# Designing an antibody Fv against a Bacillota anti-sigma factor antagonist

Target, the anti-sigma factor antagonist: MGFRKEIIEREGKPPIINLYGELDIYATQDFKNDSIELLKSSQDDLYLDFTNLDYIDSTGLGALISILKESQEIGKNIYLIEVNDRIRKLFKITQLEDMFKFIGEIDE

Starting Fv, numbered sequentially along each chain: VH: EVKLQQSGAELARPGTSVKLSCKASGYTYDWQAFQWIKQRPGQGLEWIGAVLLLNNKARFSQKFKGKATLTADKSSSTAYMQLSSLSSEDSAVYFCARDGLEPGKRGVVGLVYWGQGTSVTVSA VL: DIVMTQSQKFMSTSIGDRVSITCKASQNIDDYLAWYQQKPGQSPKLLIYSASSRYTGVPDRFIGSESGTDFTLTISNMQSEDLADYFCQQLDDTPLAFGAGTKLELK

Predicted complex (target, then binder):
């Protein structure tokens, strides 16, 4: 039932949020708010690293859509790194897959 | 409770068009995707395509490109399918359906909510 | 496109029997497969998702299993309300194709 995030700010590079556990109703508000704040305060795009994220529910998907909408308003991109097959299928069945940018590894 | 209410039966002549609707009620949200499925009498289910409520963009099975047009109205949580250039092959029951993704529930990969179906009959 | 094959269109059975309905995918789809039940004049109902997980409220006599690209829906202790059409659907890639269906009938 746990969710944890780790924000990594990098000089001269886009910030990264590492996601751990399960992104559900108990975690989505904080995740959304912190991600949007980071988007607004940073000079760069945002990476969300799903390597250690096991599950996401509909509230988690809703949070990602809110973050995406904000990024579009301010002209920045969001990249989803290492999204596992289970989570990827949720994007596919909801027709959200084409709205997000999926990549296999972080630009270091 | 999520419910999908479809429009009533259609009787149409060959070469014309019909527009079917599917309205979601209960819990709704602007990023819902509606899927459309065709079933001819005594036959199986065919996936037509899906439309995303959020951006009104659709994906289709290749078989239905040019035959079906899928749109959605975010303000009313309603999806539409227009079938064009109708022929006897288009006579079928058409279902709308939605995945089982809801706030506070683990997502279900599968079509959980189904409309009651709309019968389309194309006759000369 | 991924093709889903249900080789038996009809199956005769009796109340209390164990019945197995098969579905074969034309390529590896992992466990991204659902089973639906449809009774005459009704909409399909989801029974099984992820090849083997029962949806909420589905009786435990409905059992989904897989071996490679072969998928099986088994009904143990068949009941009269289980007389219906059964469809598999792959959820790995678009178009999200269904099998042609298998109709359960009484002997």
């Amino acid at each position: 039932m746990g969710f944890r995030k780790e924000i990594i700010e990098r000089e001269g590079k886009p910030p990264i949020i590492n996601l751990y556990g399960e992104l559900d109703i108990y975690a989505t508000q904080d995740f959304k708010n912190d991600s949007i704040e980071l988007l607004k305060s940073s000079q760069d795009d945002l990476y969300l690293d799903f390597t250690n994220l096991d599950y996401i529910d509909s509230t988690g998907l809703g949070a990602l859509i809110s973050i995406l909408k904000e990024s579009q308003e301010i002209g920045k991109n969001i990249y989803l790194i290492e999204v596992n097959d289970r989570i990827r299928k949720l994007f596919k069945i909801t027709q959200l897959e084409d709205m997000f940018k999926f990549i296999g590894e972080i630009d270091e | 409770e999520v419910k999908l209410q479809q429009s009533g039966a259609e009787l149409a002549r060959p070469g014309t068009s019909v527009k079917l609707s599917c309205k979601a009620s209960g819990y709704t949200y602007d990023w819902q995707a509606f899927q459309w499925i065709k079933q001819r009498p005594g036959q199986g289910l065919e996936w037509i395509g899906a439309v995303l409520l959020l951006n009104n963009k659709a994906r289709f099975s290749q078989k239905f490109k040019g035959k079906a047009t899928l749109t959605a109205d975010k303000s009313s949580s309603t999806a539409y399918m227009q079938l064009s250039s109708l022929s006897s092959e288009d006579s079928a029951v058409y279902f709308c359906a939605r995945d089982g993704l809801e706030p506070g529930k683990r997502g279900v990969v599968g079509l959980v909510y189904w409309g009651q179906g709309t019968s389309v009959t194309v006759s000369a | 496109d991924i093709v889903m094959t249900q080789s038996q269109k009809f199956m005769s059975t009796s109340i209390g029997d164990r019945v197995s309905i098969t579905c074969k995918a034309s390529q590896n789809i992992d466990d991204y497969l659902a089973w639906y039940q449809q009774k005459p004049g009704q909409s399909p109902k989801l029974l099984i998702y992820s090849a083997s997980s029962r949806y909420t409220g589905v009786p435990d006599r409905f059992i989904g299993s897989e071996s490679g690209t072969d998928f099986t829906l088994t009904i143990s202790n068949m009941q009269s309300e289980d007389l219906a059409d059964y469809f598999c659907q792959q959820l790995d890639d678009t178009p999200l194709a269904f099998g042609a269906g298998t109709k359960l009938e009484l002997k």

All structures and binding changes here are computed predictions, not laboratory measurements.

## Variant 1

Q: Heavy Asp30 forms a salt bridge with target Lys69, and heavy Leu52 packs against target Gln95, Leu96 and Met99. Light Tyr32 hydrogen-bonds to the target backbone at Asp85 and Arg86 and rests on Lys89. What do heavy D30S/L52T and light Y32I do together?

A: They are expected to reduce affinity greatly, so the starting design remains the parent. No reliable bound arrangement emerges. Shrinking three contacting side chains probably removes too much, though no single mutation can be blamed.

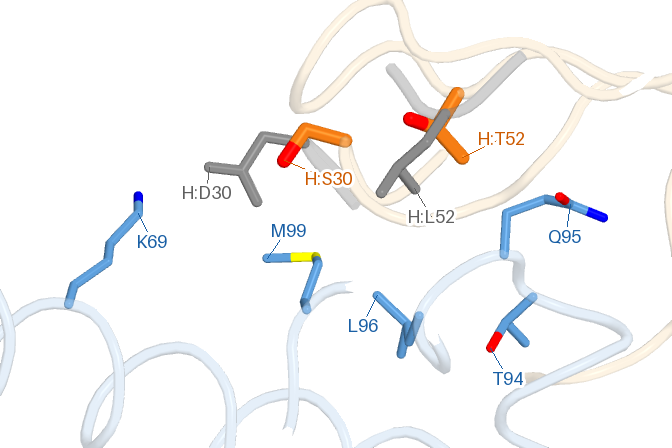
Heavy D30S/L52T near target Lys69, Gln95, Leu96 and Met99, with old side chains gray, new ones orange and target residues blue. Only one of the repeated predictions is pictured each time, with dashes for its possible hydrogen bonds; only those that persist from model to model count as bonds in the text.

## Variant 2

Q: Heavy Trp31, in CDR-H1, lies against target Ser58, Leu61, Gly62, Ile65 and Leu96. How does W31K fare?

A: A large reduction in affinity is expected, and the mutation is dropped. The Fv has no dependable placement, probably because a slender, charged lysine cannot replace a broad ring on this mostly nonpolar surface.

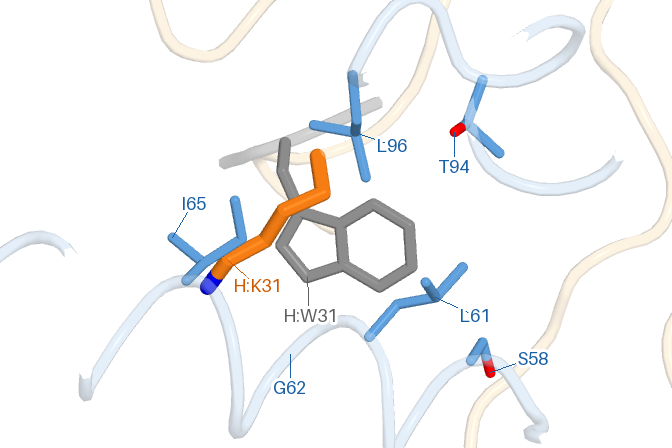
Heavy W31K with target Ser58, Leu61, Gly62, Ile65 and Leu96.

## Variant 3

Q: In CDR-H2, heavy Leu54 contacts target Ile65 and Met99, and heavy Asn55 grazes Met99. Light Ser50 has no lasting contact. What follows from heavy L54H/N55Y with light S50G?

A: The set is expected to reduce affinity and is discarded. Heavy His54 hydrogen-bonds to target Lys69, heavy Tyr55 covers target Ile65, Lys69 and Met99, and light Gly50 stays clear. Losing leucine's nonpolar packing may be the cost, but this variant cannot isolate it.

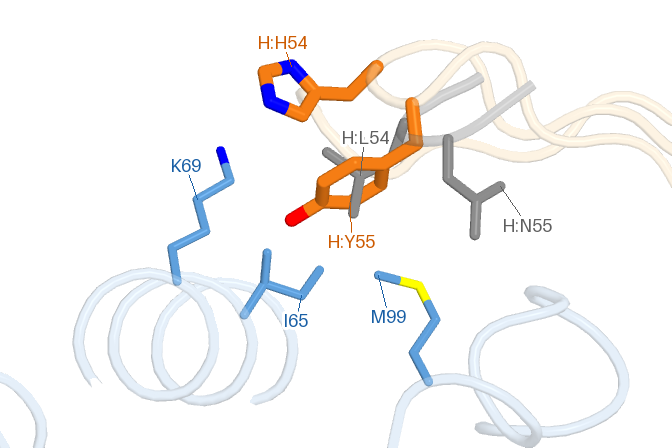
Heavy L54H/N55Y with target Ile65, Lys69 and Met99.

## Variant 4

Q: Heavy Trp31 covers the target patch around Leu61. In CDR-H3, heavy Asp99 meets target Ile93, and heavy Val109 brushes target Leu90 and Ile93. What about heavy W31F/D99L/V109F?

A: Affinity is expected to stay about level, and the parent stands. Heavy Phe31 keeps tryptophan's contacts except target Ser58, heavy Leu99 meets target Ile93, and heavy Phe109 reaches target Lys89, Leu90 and Ile93. Another aromatic seems tolerable at heavy 31, although gains and losses could be cancelling.

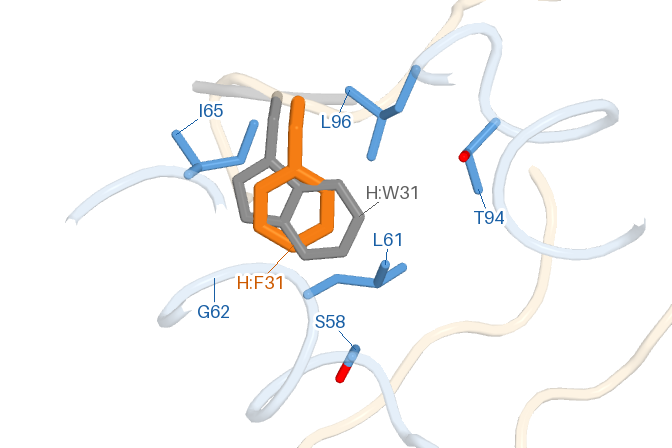
Heavy W31F with target Ser58, Leu61, Gly62, Ile65 and Leu96.

## Variant 5

Q: Heavy Pro103, in CDR-H3, rests on target Thr59. What does P103V do?

A: It is expected to reduce affinity and is not kept. Valine only skims target Ile25, Ser58 and Thr59, and light Asp93 loses its salt bridge to target Lys92. Proline's rigid ring may help shape the loop.

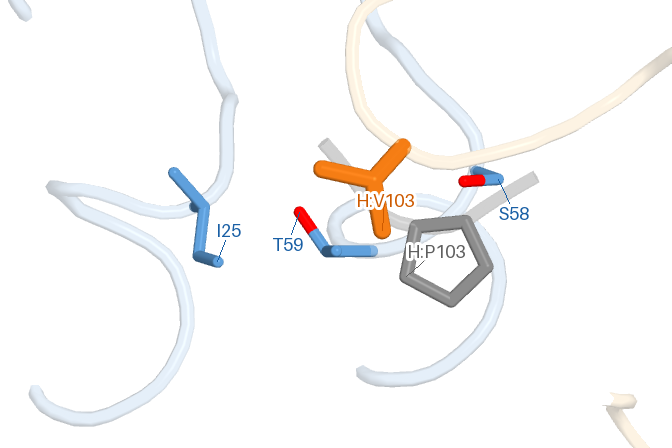
Heavy P103V with target Ile25, Ser58 and Thr59.

## Variant 6

Q: Heavy Asn55 just reaches target Met99. What does N55Y do alone?

A: Little change in affinity is expected, so the parent stays. Tyrosine packs against target Met99 while heavy Leu54 loses that contact, apparently an even trade. Variant 3's decline therefore probably involves heavy L54H or light S50G.

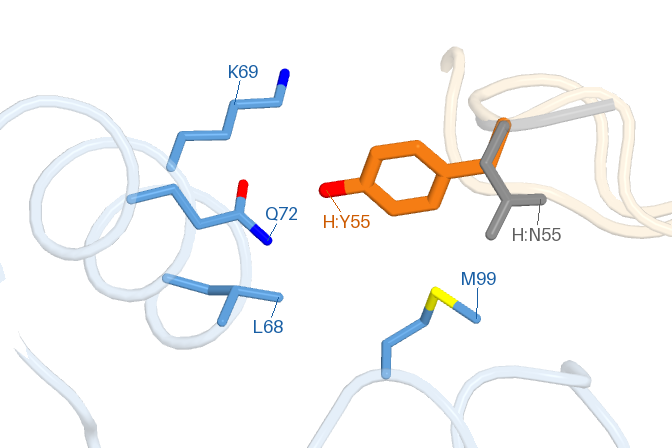
Heavy N55Y with target Leu68, Lys69, Gln72 and Met99.

## Variant 7

Q: Heavy Gly107, in CDR-H3, makes no consistent target contact. How does G107I fare?

A: This mutation is expected to enhance affinity, and the variant becomes the parent. Isoleucine packs against target Asp57, Ser58, Leu61 and Leu90, and its backbone hydrogen-bonds to target Tyr55. The branched side chain probably fills partly nonpolar space that glycine left empty, and may stiffen the loop.

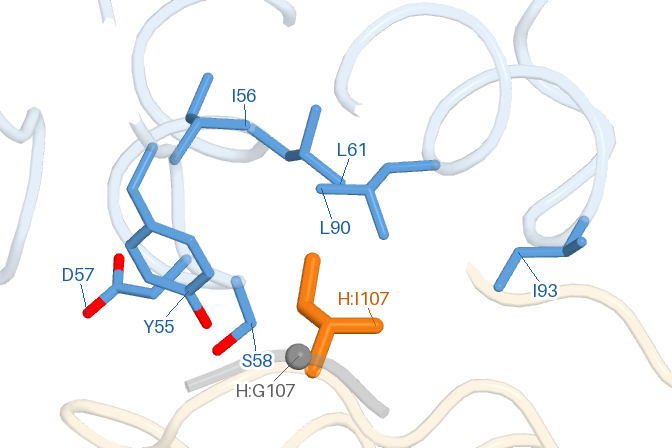
Heavy G107I with target Tyr55, Asp57, Ser58, Leu61 and Leu90.

## Variant 8

Q: Heavy Val109 now sits against target Ile93. What does V109F do alone?

A: Reduced affinity is expected, so valine stays. Phenylalanine adds contacts with target Lys89 and Leu90, but heavy Tyr29 loses its hydrogen bond and packing with target Ser58. The ring may crowd heavy Ile107, which also reaches target Leu90.

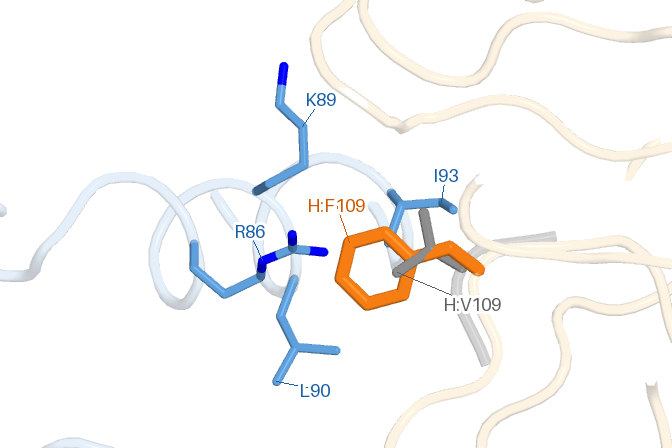
Heavy V109F with target Lys89, Leu90 and Ile93.

## Variant 9

Q: Heavy Leu52 contacts target Gln95, Leu96 and Met99. Heavy Asp99 grazes target Ile93 and Thr94, and light Leu91 grazes target Lys89 and Ile93. What comes of heavy L52E/D99Y with light L91I?

A: Together they are expected to enhance affinity, and all three enter the parent. Heavy Glu52 keeps target Gln95 and Met99, heavy Tyr99 packs against target Ile93, and light Ile91 remains marginal. Heavy Leu101 gains a backbone hydrogen bond to target Ser58. Replacing a charge beside isoleucine with a ring plausibly helps, but the credit cannot be divided.

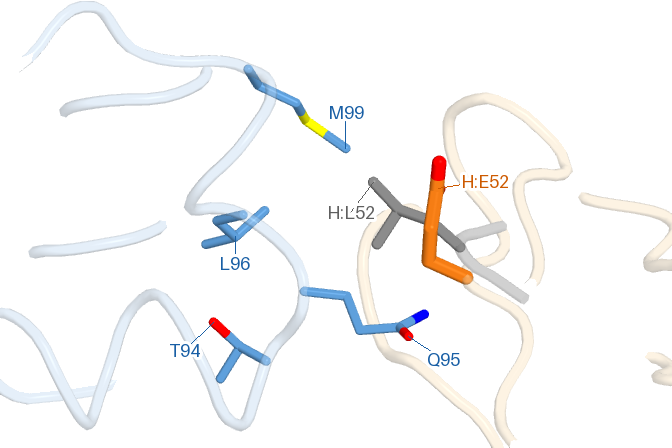
Heavy L52E with target Gln95, Leu96 and Met99.

## Variant 10

Q: Heavy Arg106, in CDR-H3, pairs with target Glu22 and lies against target Tyr55. What does R106M do?

A: The swap is expected to reduce affinity and is set aside. Methionine still packs against target Tyr55 and hydrogen-bonds to it through the backbone, while heavy Ile107 loses its own bond there. The missing salt bridge is the likely cost.

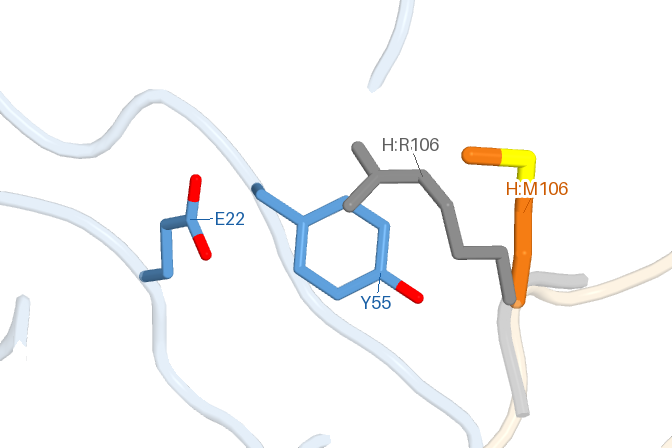
Heavy R106M with target Glu22 and Tyr55.

## Variant 11

Q: Heavy Tyr29 hydrogen-bonds to and rests on target Ser58. Heavy Val109 contacts target Ile93, and light Ile91 skims target Lys89 and Ile93. How do heavy Y29L/V109F and light I91L fare?

A: The combination is expected to reduce affinity, and none is retained. Heavy Leu29, lacking a hydroxyl, only brushes target Ser58; heavy Phe109 spreads over target Lys89, Leu90 and Ile93; light Leu91 stays peripheral. Salt bridges to target Lys69 and Arg86 break. Either heavy mutation could contribute.

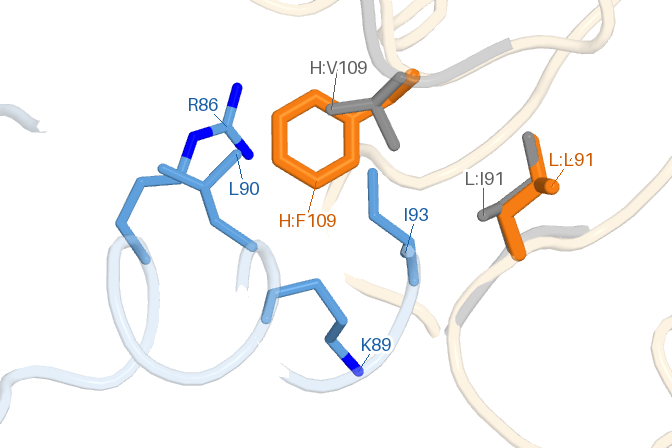
Heavy V109F and light I91L with target Arg86, Lys89, Leu90 and Ile93.

## Variant 12

Q: Heavy Glu52 lies against target Gln95 and Met99. What about E52Y?

A: Tyrosine is expected to reduce affinity sharply, so glutamate stays. It contacts target Gln95 and hydrogen-bonds to its backbone, but leaves Met99. Light Asp30 and Asp31 both lose salt bridges to target Arg86. A position that accepts leucine and glutamate may be too tight for a ring, which could shift the whole Fv.

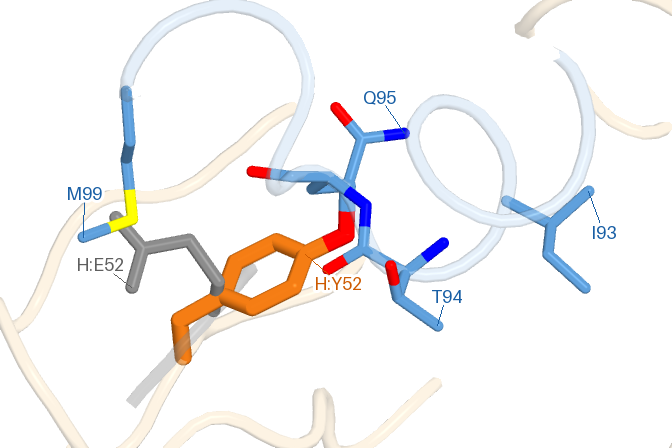
Heavy E52Y with target Gln95 and Met99.

## Variant 13

Q: Heavy Val51, in CDR-H2, only grazes target Gln95. What does V51Y do?

A: Affinity is expected to be reduced, and the parent is kept. Tyrosine finds no lasting target contact, heavy Asp30 loses target Lys69, and heavy Glu52 comes near the like-charged target Asp98. The effect looks indirect, perhaps from distorted loop packing.

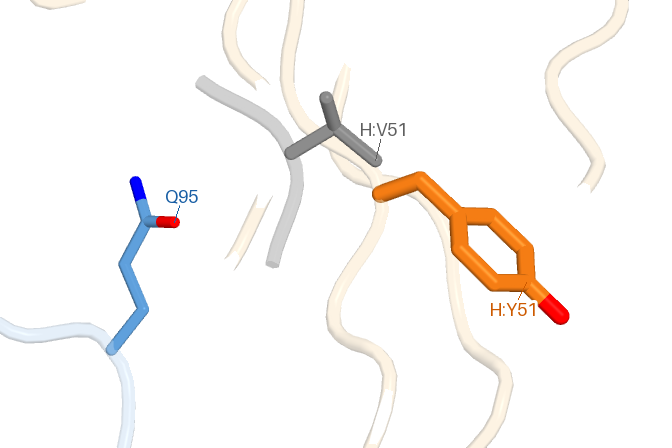
Heavy V51Y with target Gln95.

## Variant 14

Q: Light Tyr32, in CDR-L1, hydrogen-bonds to target Arg86 and packs against Arg86 and Lys89. How does Y32E fare?

A: It is expected to reduce affinity substantially and is discarded. Glutamate keeps only the packing with target Lys89, and light Asp30 and Asp31 lose their bridges to target Arg86. Although a negative charge complements these basic residues, the ring probably matters more, holding the arginine in place.

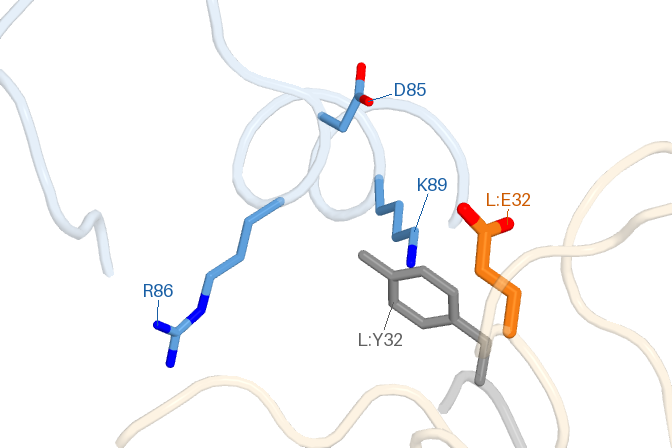
Light Y32E with target Asp85, Arg86 and Lys89.

## Variant 15

Q: Heavy Val109 still contacts target Ile93. What does V109F alone do in this parent?

A: Here too it is expected to reduce affinity and is dropped. The ring reaches target Lys89, Leu90 and Ile93, but heavy Leu101 loses its bond to target Ser58 and light Asp30 its bridge to target Arg86. Crowding fits, since the mutation's only neutral showing came before heavy Ile107, albeit alongside other changes.

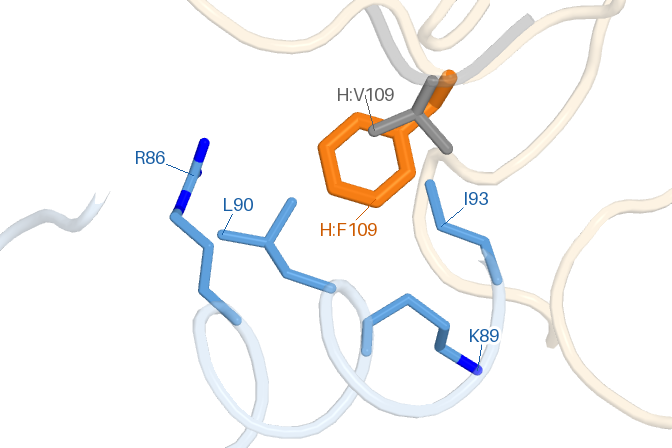
Heavy V109F with target Arg86, Lys89, Leu90 and Ile93.

## Variant 16

Q: Heavy Ala50, in CDR-H2, lightly touches target Gln95. What follows from A50Y?

A: A reduction in affinity is expected, so alanine remains. Tyrosine packs against target Gln95, but heavy Glu52 loses that contact and heavy Trp31 loses target Ser58 and Thr94. The added bulk seems to displace its neighbours.

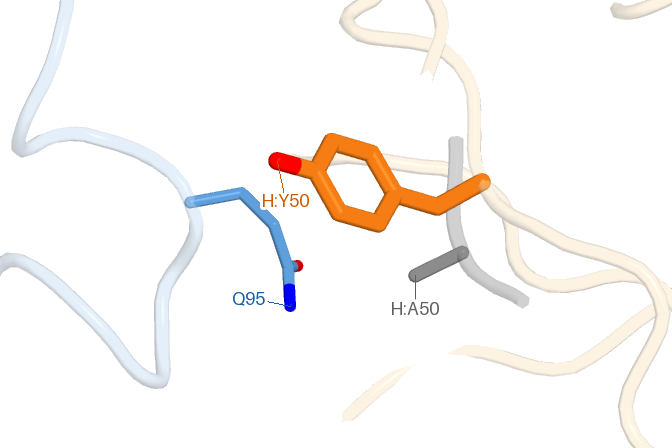
Heavy A50Y with target Gln95.

## Variant 17

Q: Heavy Lys57, in CDR-H2, brushes target Gln95. What does K57F do?

A: Affinity is expected to be essentially unchanged, and the parent stands. Phenylalanine merely skims target Asp98, suggesting that this position is too peripheral to matter much.

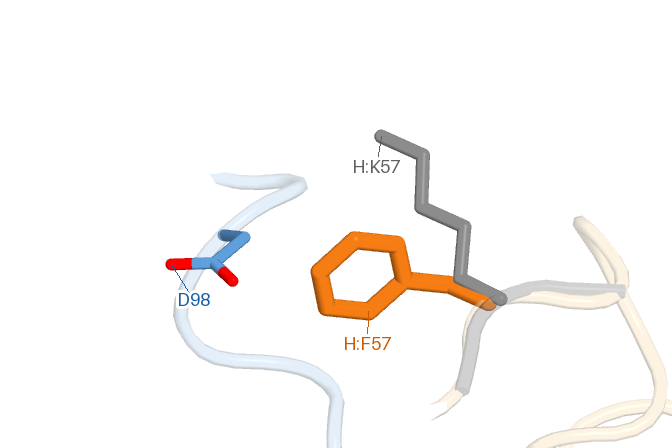
Heavy K57F with target Asp98.

## Variant 18

Q: Heavy Ala33, in CDR-H1, rests against target Gln95. How does A33N fare?

A: Asparagine is expected to enhance affinity and is carried forward. It keeps the packing and adds hydrogen bonds to target Gln95 and the backbone of target Ile93. A compact amide probably satisfies these polar groups without crowding them.

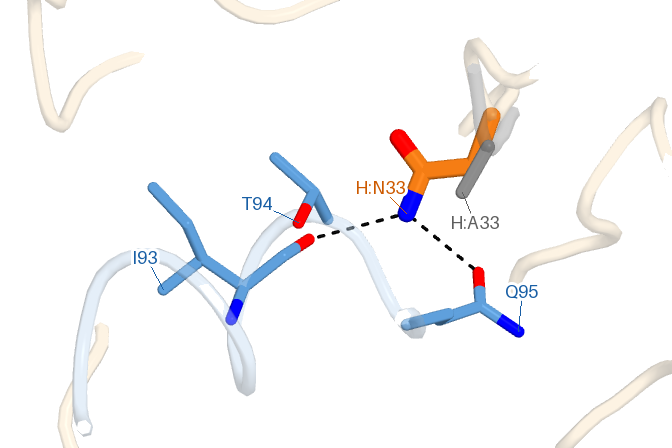
Heavy A33N with target Ile93, Thr94 and Gln95.

## What this target wants

Variant 18 is the best design, carrying heavy A33N/L52E/D99Y/G107I and light L91I. Its interface is predicted confidently, and its expected affinity is far above that of the starting Fv.

Final sequence: VH: EVKLQQSGAELARPGTSVKLSCKASGYTYDWQNFQWIKQRPGQGLEWIGAVELLNNKARFSQKFKGKATLTADKSSSTAYMQLSSLSSEDSAVYFCARYGLEPGKRIVVGLVYWGQGTSVTVSA VL: DIVMTQSQKFMSTSIGDRVSITCKASQNIDDYLAWYQQKPGQSPKLLIYSASSRYTGVPDRFIGSESGTDFTLTISNMQSEDLADYFCQQIDDTPLAFGAGTKLELK

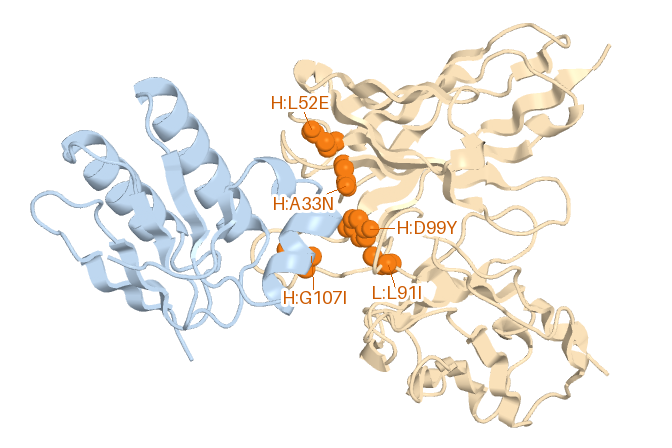
The whole final complex, with the target pale blue, the binder pale orange and side chains that differ from the start as orange spheres.

The predictions favor a nonpolar center: an aromatic at heavy 31 over target Leu61, Gly62, Ile65 and Leu96, and isoleucine at heavy 107 reaching target Leu90. Beside target Ile93, they favor a compact valine at heavy 109, with tyrosine at heavy 99 supported only as part of a combination. Near target Gln95, they favor a small hydrogen-bonding amide at heavy 33.

Around this center, they favor heavy Arg106 paired with target Glu22, and light Tyr32 against target Arg86 and Lys89. The final model also pairs light Asp30 and Asp31 with target Arg86, light Asp92 and Asp93 with target Lys89 and Lys92, and heavy Asp30 and Arg59 with target Lys69 and Asp98, though none was tested alone.

The predictions argue against lysine at heavy 31, valine for heavy Pro103, losing the charge at heavy 106 or the ring at light 32, and bulky aromatics at heavy 50, 51, 52 or 109, where any new contacts come at the expense of existing ones.